Binder design against a HEPN domain-containing protein

The target is a HEPN domain-containing protein, with this sequence: MDKEAERWFRQAVYDLEAAKWNMEGEYHENACFLAQQAVEKALKAVLYSTGKRKILTHSTFSLARECAEHYDEFKDVLNLCADLDKHYIPARYPNGLPDNIPHDIYTKNDADESISHADKIINIVKGIMEK

The starting design is a 94-residue minibinder: SNDYFKEFTSEKTLFIINSFLKALYQLLQEGGYDKDDKDTKEIMDLIKKLIGAKAKKKEYKKLLKLIREYLKKHGEDDEIEDVVEMFEAFLDNQ

Predicted complex (target, then binder):
């Protein structure tokens, strides 16, 4: 197995566990962000395993679309990735509207859905990486 | 998917849209915003107009097209392109 791919995948698994821990602590906005980060790292692991190098995007939609060129399994998760990517923006650019912060908007249901999406995608990646 | 624009849920969807718009505004400012450049000023004025506006999907996509054209003229910026790609994918998924 490519060493770079393995390192990215191992960290993706831990980021997903951190997302679950943050949901239990009622930090739902952070759980959503970590779910997106877990998927980003897992999809980068797939691309590194195909020999690609220097992957700079943070968009899981873009990464999944590229992964789908190699593995048809990713074609069915593009919309999940597009949805996850919305969580990257408030975390990276925290200057939202003056009346709101992510903590005031995000709910347990948001975290639960994001983690469910991430879990599905990471299981696909795990199956590919274990071949 | 199709062109149906899902009902804007209240506060959350607007929060996400405005987060994208503010991110683009910040990145264009930090990425060497030229006060004398007409294209830059036009884009920045459009972003400010769209924040909080509950505009139609096509108006946000027009903004994204303008930003892509700007990047072709003035040099690519990976961080701005990431946000543009994420925003367009979000809009298409709505």
């Amino acid at each position: 197995m490519d060493k770079e791919a393995e390192r990215w995948f191992r960290q993706a698994v831990y980021d997903l566990e951190a997302a679950k821990w943050n949901m239990e602590g009622e930090y739902h906005e952070n759980a959503c962000f970590l779910a997106q980060q877990a998927v980003e790292k897992a999809l980068k692991a797939v691309l590194y395993s195909t020999g690609k190098r220097k992957i700079l995007t943070h968009s899981t939609f873009s990464l999944a679309r590229e992964c789908a060129e190699h593995y048809d399994e990713f074609k069915d998760v593009l919309n999940l990735c597009a949805d996850l990517d919305k969580h990257y923006i408030p975390a990276r650019y925290p200057n939202g509207l003056p009346d709101n912060i992510p903590h005031d908007i995000y709910t347990k249901n948001d975290a639960d859905e994001s983690i469910s999406h991430a879990d599905k995608i990471i299981n696909i990646v795990k199956g590919i990486m274990e071949k | 998917s199709n062109d149906y624009f899902k009902e804007f849920t209240s506060e959350k969807t607007l929060f996400i849209i405005n987060s994208f718009l503010k991110a683009l505004y910040q990145l264009l400012q930090e990425g060497g915003y030229d006060k004398d450049d007409k294209d830059t000023k036009e884009i920045m004025d459009l972003i400010k107009k769209l924040i909080g506006a509950k505009a139609k999907k096509k108006e946000y996509k027009k903004l994204l097209k303008l930003i892509r054209e700007y990047l072709k003229k003035h040099g690519e910026d990976d961080e701005i392109e990431d946000v543009v790609e994420m925003f367009e994918a979000f809009l298409d998924n709505q």

Nothing here was tested in the laboratory; all structures and effects on binding are a model's predictions.

Round 1. What does p.Ser19Asn, in the binder's helix 1, do to the starting design?

Prediction: The modelled interface improves. Ser19 packs against target Pro90, whereas the larger Asn19 only grazes Ile89 and Pro90. Binder Phe15 also loses its packing with target Pro90, Ile101 and Pro102, so the contacts do not explain the gain. This variant becomes the incumbent, the best design so far.

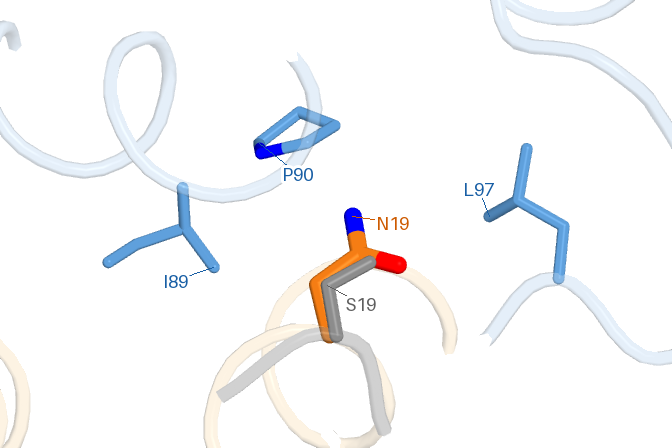
The p.Ser19Asn site, with the old side chain gray, the new one orange, and target Ile89, Pro90 and Leu97 blue. Here and below, any dashes link polar atoms that lie close in one sampled model; the text follows the consensus of the predictions, so the two can differ.

Round 2. How does p.Lys22Leu, one turn further along helix 1, compare with the incumbent?

Prediction: Predicted affinity is lower. Lys22 brushes the target's Gly96, Leu97 and Pro98, while Leu22 packs against Gly96. A flexible, charged side chain may suit this stretch better than a branched hydrocarbon, despite the firmer contact. Lys22 stays.

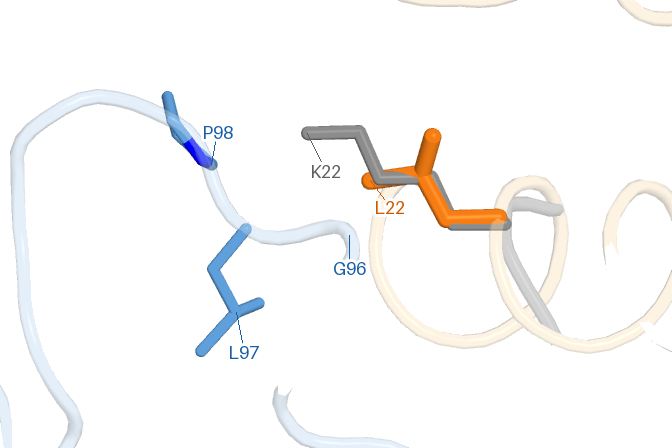
The p.Lys22Leu site beside target Gly96, Leu97 and Pro98.

Round 3. What follows from combining p.Ile16Val, p.Phe20Gln and p.Ala23Ser in helix 1?

Prediction: The variant scores far below the incumbent and is dropped. In the incumbent, Ile16 rests on target Lys86, Phe20 on Lys86 and Ile89, and Ala23 on Tyr93. The variant cannot be placed reliably on the target. Making this nonpolar face smaller and more polar probably undermines its packing, though no single replacement can be blamed.

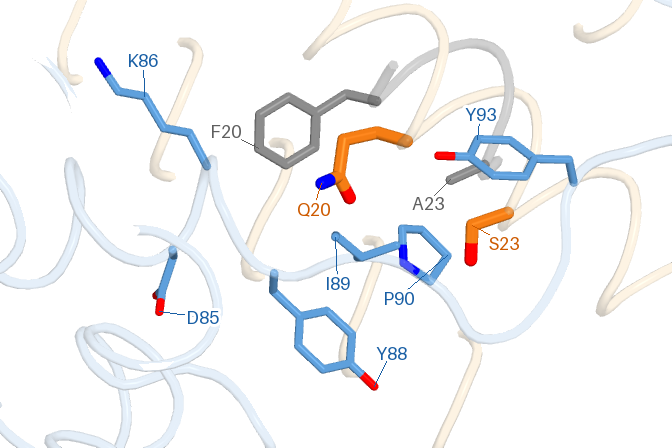
The p.Phe20Gln and p.Ala23Ser sites near target Lys86, Ile89 and Tyr93.

Round 4. How does the binder fare with p.Phe15Gly in helix 1 plus p.Glu85Gln and p.Met86Lys in helix 4?

Prediction: The set is predicted to destabilize the complex severely, leaving no dependable binding arrangement, and is discarded. Glycine removes the ring that lies against target Ile105. Glutamine lacks the charge for Glu85's salt bridge to target Arg65, and lysine puts a charge where Met86 nestles among target His58, Ser59, Asp85 and Tyr88. Any of these could contribute.

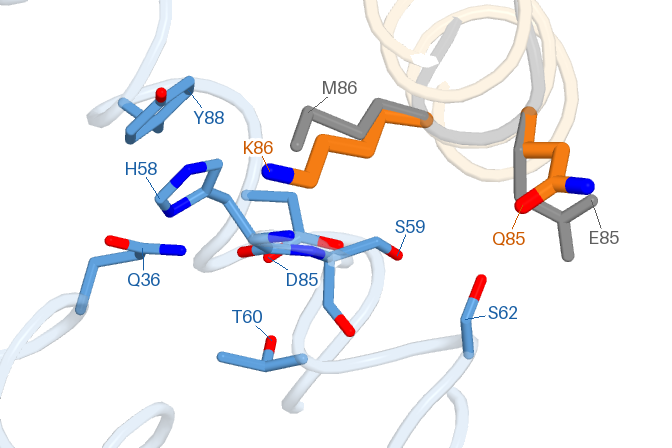
The p.Met86Lys and p.Glu85Gln sites, with the variant laid onto the earlier design's pose, near target His58, Ser59, Ser62, Asp85 and Tyr88.

Round 5. What is the effect of p.Asp78Gly in helix 4?

Prediction: Predicted affinity is essentially unchanged. Asp78 only skims target Leu56, and Gly78 makes no lasting contact, which suggests the side chain contributes little. The incumbent stands.

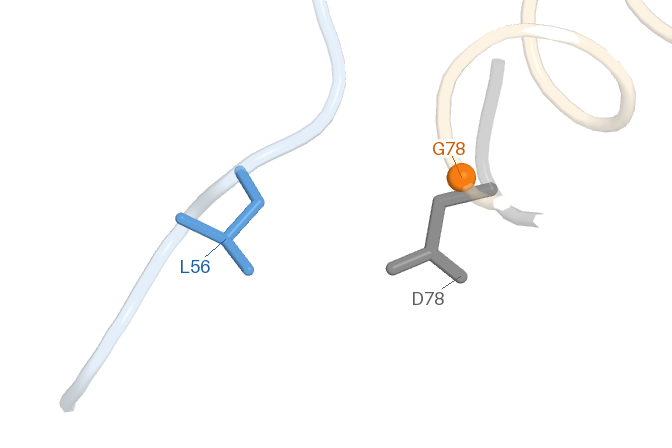
The p.Asp78Gly site next to target Leu56.

Round 6. What about p.Asp78His at the same position?

Prediction: The variant scores about level with the incumbent, which is retained. His78 skims target Leu56 just as aspartate does. An acid, a ring and no side chain all fare alike, so this position appears to be a tolerant edge of the interface.

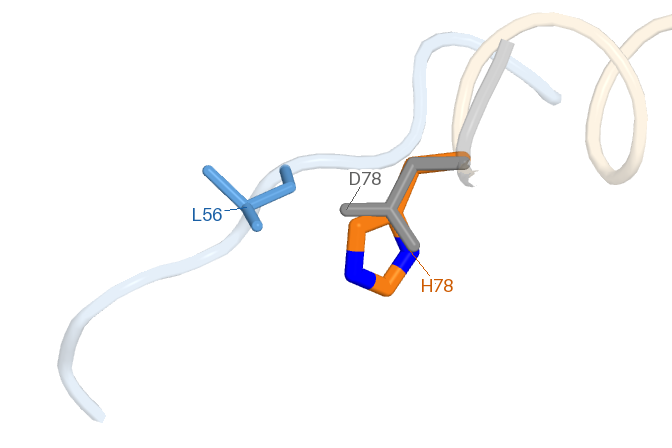
The p.Asp78His site next to target Leu56.

Round 7. What happens when p.Phe20Met in helix 1 accompanies p.Asp82Ala in helix 4?

Prediction: The modelled interface deteriorates sharply, and the pair is rejected. Binder Asp82 packs against target Thr57 and hydrogen-bonds to it and to the backbone of His58; alanine's side chain cannot form such bonds. Methionine also replaces the ring lying on target Lys86 and Ile89. The variant has no trustworthy placement, and the two effects cannot be separated.

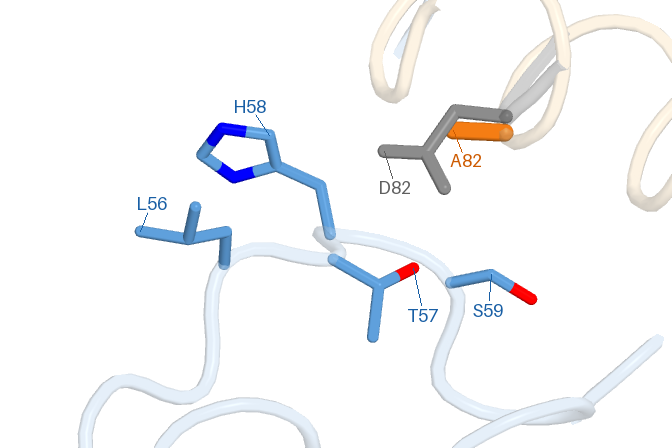
The p.Asp82Ala site beside target Leu56, Thr57, His58 and Ser59.

Round 8. What comes of p.Phe15Arg in helix 1 with p.Asn93Leu near the end of helix 4?

Prediction: This variant is expected to be a stronger binder and becomes the incumbent. Arg15 keeps phenylalanine's packing on target Ile105, plausibly through its long aliphatic stem, while its charged tip can tolerate water. Leu93 gives up a hydrogen bond to the backbone of target Asn79 but extends the packing from Asn79 and Ala82 to Asp83. Either replacement could account for the gain.

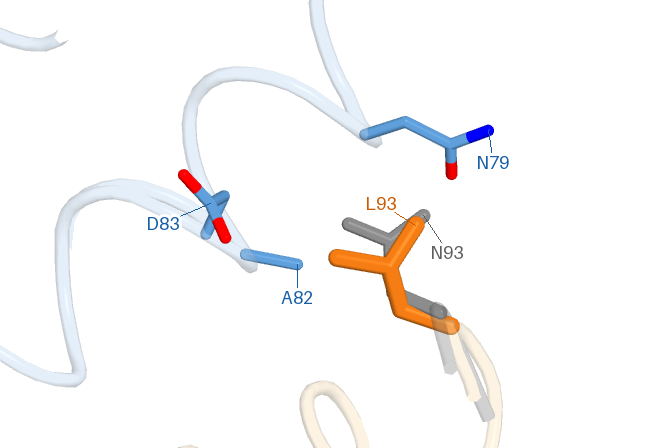
The p.Asn93Leu site against target Asn79, Ala82 and Asp83.

Round 9. How does p.Phe20Met fare alongside p.Glu85Lys in helix 4?

Prediction: Predicted affinity is much lower, and neither replacement is kept. Met20 retains the packing on target Ile89 and adds Lys86, while binder Met86 gains Ile89. Lys85, however, merely grazes target Ser62, having lost glutamate's packing on Phe61 and its salt bridge to Arg65. Reversing the charge near an arginine is the likelier cause, although it is not tested alone.

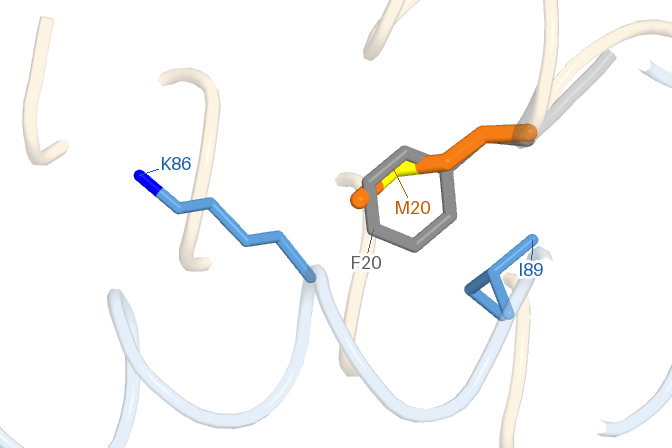
The p.Phe20Met site against target Lys86 and Ile89.

Round 10. Where do p.Phe20Tyr, p.Val83Ala and p.Leu93Met together leave the design?

Prediction: It scores below the incumbent, which stays. Tyr20 packs on target Lys86 and Ile89, but Ala83, in helix 4, loses valine's hold on target Ile89 and Tyr93. Met93 keeps target Asn79 and Asp83 while losing Ala82. Among other shifts, binder Phe90 leaves target Lys86. Thinner hydrophobic packing along helix 4 is a plausible explanation.

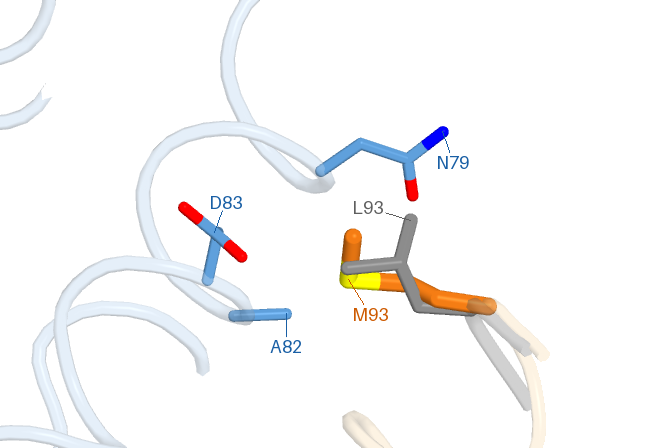
The p.Leu93Met site near target Asn79, Ala82 and Asp83.

Round 11. What results from p.Asn19Ser and p.Leu93Asn, both reversions, with p.Glu69Lys in helix 3?

Prediction: The combination is predicted to destabilize the complex and is set aside. Ser19 still grazes target Ile89 and Pro90 but no longer Leu97. Asn93 regains its hydrogen bond to the backbone of target Asn79 while losing packing on Ala82 and Asp83. Position 69 has no steady target contact with either charge. Undoing round 1 may matter, but the cause is not isolated.

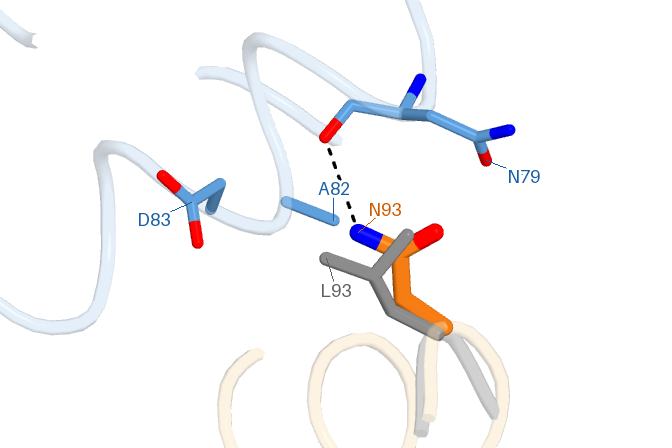
The p.Leu93Asn site near target Asn79, Ala82 and Asp83.

Round 12. What do p.Arg15Tyr and p.Leu27Lys in helix 1 do together with p.Glu79Leu in helix 4?

Prediction: A weaker binder is expected, so the incumbent remains. Tyr15 packs on target Leu97 as well as Ile105, Lys27 keeps leucine's contact with target Tyr93, and binder Glu85 gains a hydrogen bond to target Ser62. Yet Leu79 only brushes target His58, forfeiting glutamate's salt bridge to Arg92 and hydrogen bond to Tyr93. That loss may outweigh the additions.

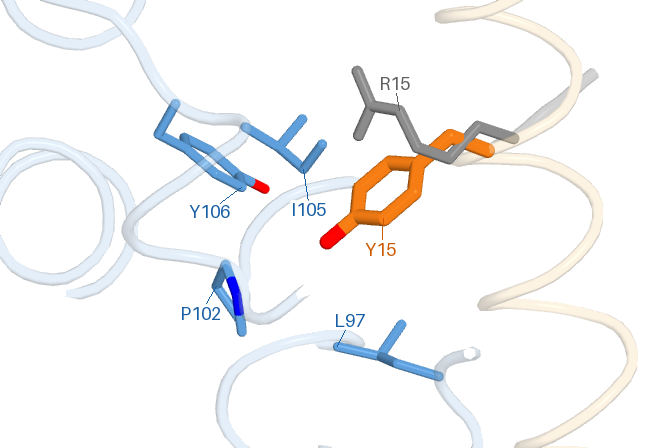
The p.Arg15Tyr site among target Leu97, Pro102, Ile105 and Tyr106.

Round 13. How does the pairing of p.Arg15Met and p.Glu79Trp compare?

Prediction: The modelled interface deteriorates, and the pair is not carried forward. Met15 preserves the packing on target Ile105. Trp79 makes only glancing contact with target His58, Arg92 and Tyr93, without the salt bridge or hydrogen bond. As in round 12, bulk seems a poor substitute for the carboxylate, though both rounds also remove binder Arg15.

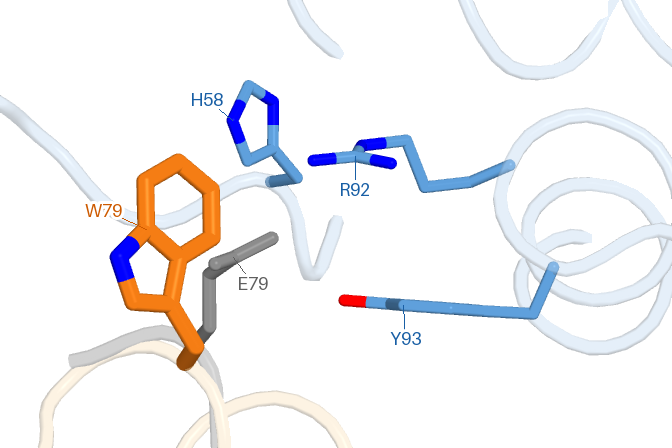
The p.Glu79Trp site beside target His58, Arg92 and Tyr93.

Round 14. What does p.Ile51Tyr, in a binder loop, do on its own?

Prediction: Predicted affinity is lower, and Ile51 stays. Neither side chain touches the target consistently, and binder Lys22 gains packing on target Asn95. The contacts offer no explanation for the decline.

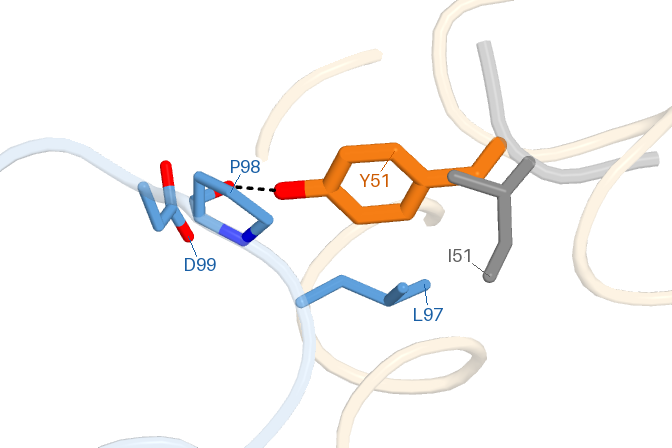
The p.Ile51Tyr site with target Leu97, Pro98 and Asp99.

Round 15. What happens with p.Lys22Val and p.Gln26Tyr in helix 1 plus p.Met86His in helix 4?

Prediction: This is expected to be a far weaker binder and is discarded. In the incumbent, Lys22 packs on target Gly96, Gln26 brushes Tyr93 and Asn95, and Met86 fits among His58, Ser59, Asp85 and Tyr88. No credible placement emerges for the variant. A rigid, polar ring may fit poorly where flexible methionine sits, but valine and tyrosine could share the blame.

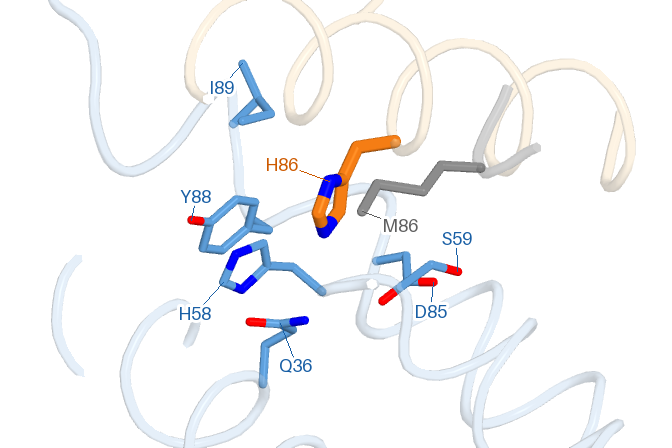
The p.Met86His site among target His58, Ser59, Asp85 and Tyr88.

Round 16. What is the outcome of p.Ile16His in helix 1, p.Lys35Thr in a loop and p.Leu93Asn?

Prediction: The trio is predicted to stabilize the complex, and all three enter the incumbent. His16 packs on target Lys86 as isoleucine does, perhaps offering a better polar match. Position 35 has no steady target contact before or after. Asn93 hydrogen-bonds to the backbone of target Asn79 and packs on Asn79 and Ala82, losing Asp83. The same reversion appears in round 11 with the opposite outcome, so its own effect is unresolved.

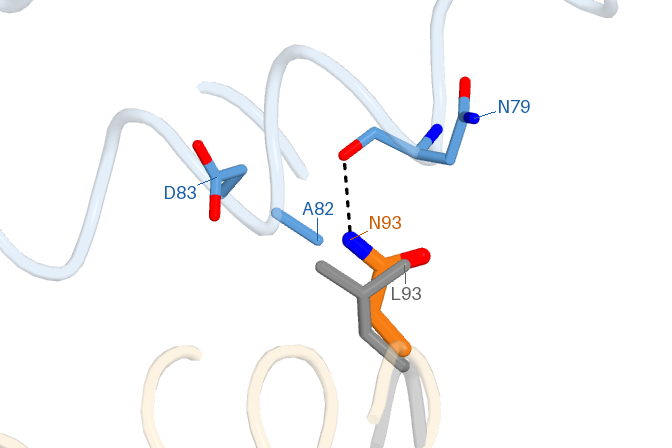
The p.Leu93Asn site beside target Asn79, Ala82 and Asp83.

Round 17. How does p.Ile51Tyr fare when joined by p.Lys62Asp and p.Glu69Lys in helix 3?

Prediction: The variant scores below the incumbent and is not kept. Unlike Ile51, Tyr51 here packs on target Leu97 and hydrogen-bonds to the backbone of Pro98. Binder Asn19 and Lys22 gain contacts with target Pro90 and Pro94, respectively. Positions 62 and 69 make no steady target contact in either form. The new contacts do not account for the result; effects within the binder itself are possible.

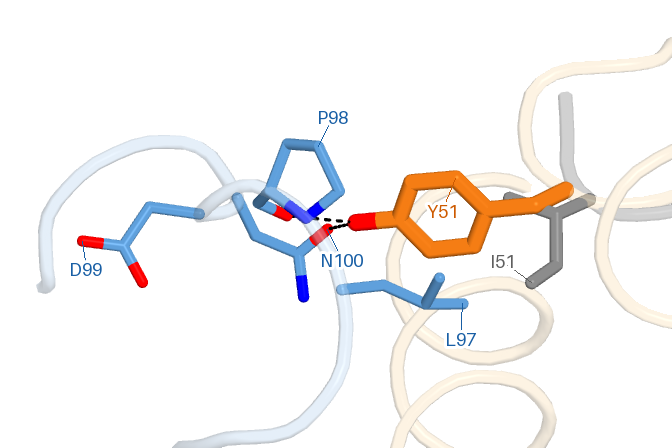
The p.Ile51Tyr site near target Leu97, Pro98, Asp99 and Asn100.

The best design overall comes from round 16. It carries p.Phe15Arg, p.Ile16His, p.Ser19Asn and p.Lys35Thr, with position 93 back at asparagine. It scores far above the starting design, and its interface is predicted with confidence.

Its sequence is: SNDYFKEFTSEKTLRHINNFLKALYQLLQEGGYDTDDKDTKEIMDLIKKLIGAKAKKKEYKKLLKLIREYLKKHGEDDEIEDVVEMFEAFLDNQ

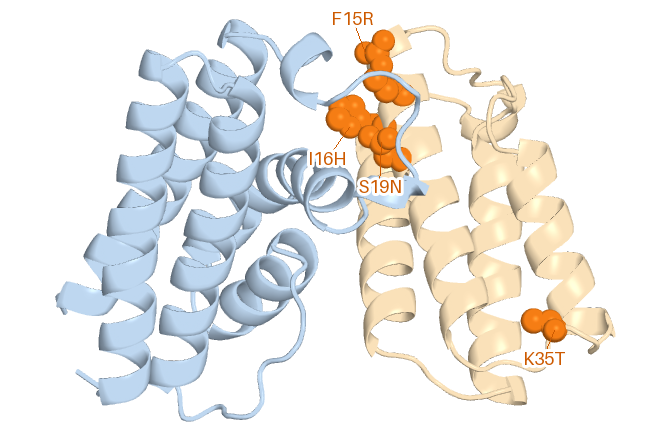
The final complex, with the target pale blue, the binder pale orange and side chains that differ from the start as orange spheres.

The predictions favor a binder that meets this target with helices 1 and 4, although much of the evidence comes from combined replacements. On helix 4, they favor acids at 79 for target Arg92 and Tyr93, at 82 for Thr57 and His58, and at 85 for Arg65. Nonpolar side chains supply the packing: binder Val83 on target Ile89 and Tyr93, Met86 by His58 and Tyr88, and Phe90 on Lys86. Position 93 can meet target Asn79 with asparagine or leucine, and position 78 is permissive.

On helix 1, the favored pattern is Phe20 over target Lys86 and Ile89, Ala23 and Leu27 against Tyr93, and Lys12 paired with Asp110. Around these sit polar side chains: Arg15 on target Ile105, His16 on Lys86, Asn19, and Lys22 at Gly96. The predictions argue against removing or reversing the acids at 79, 82 and 85, shrinking the nonpolar contacts, making position 86 polar, or placing leucine at 22 or tyrosine at 51, even where a replacement adds contacts.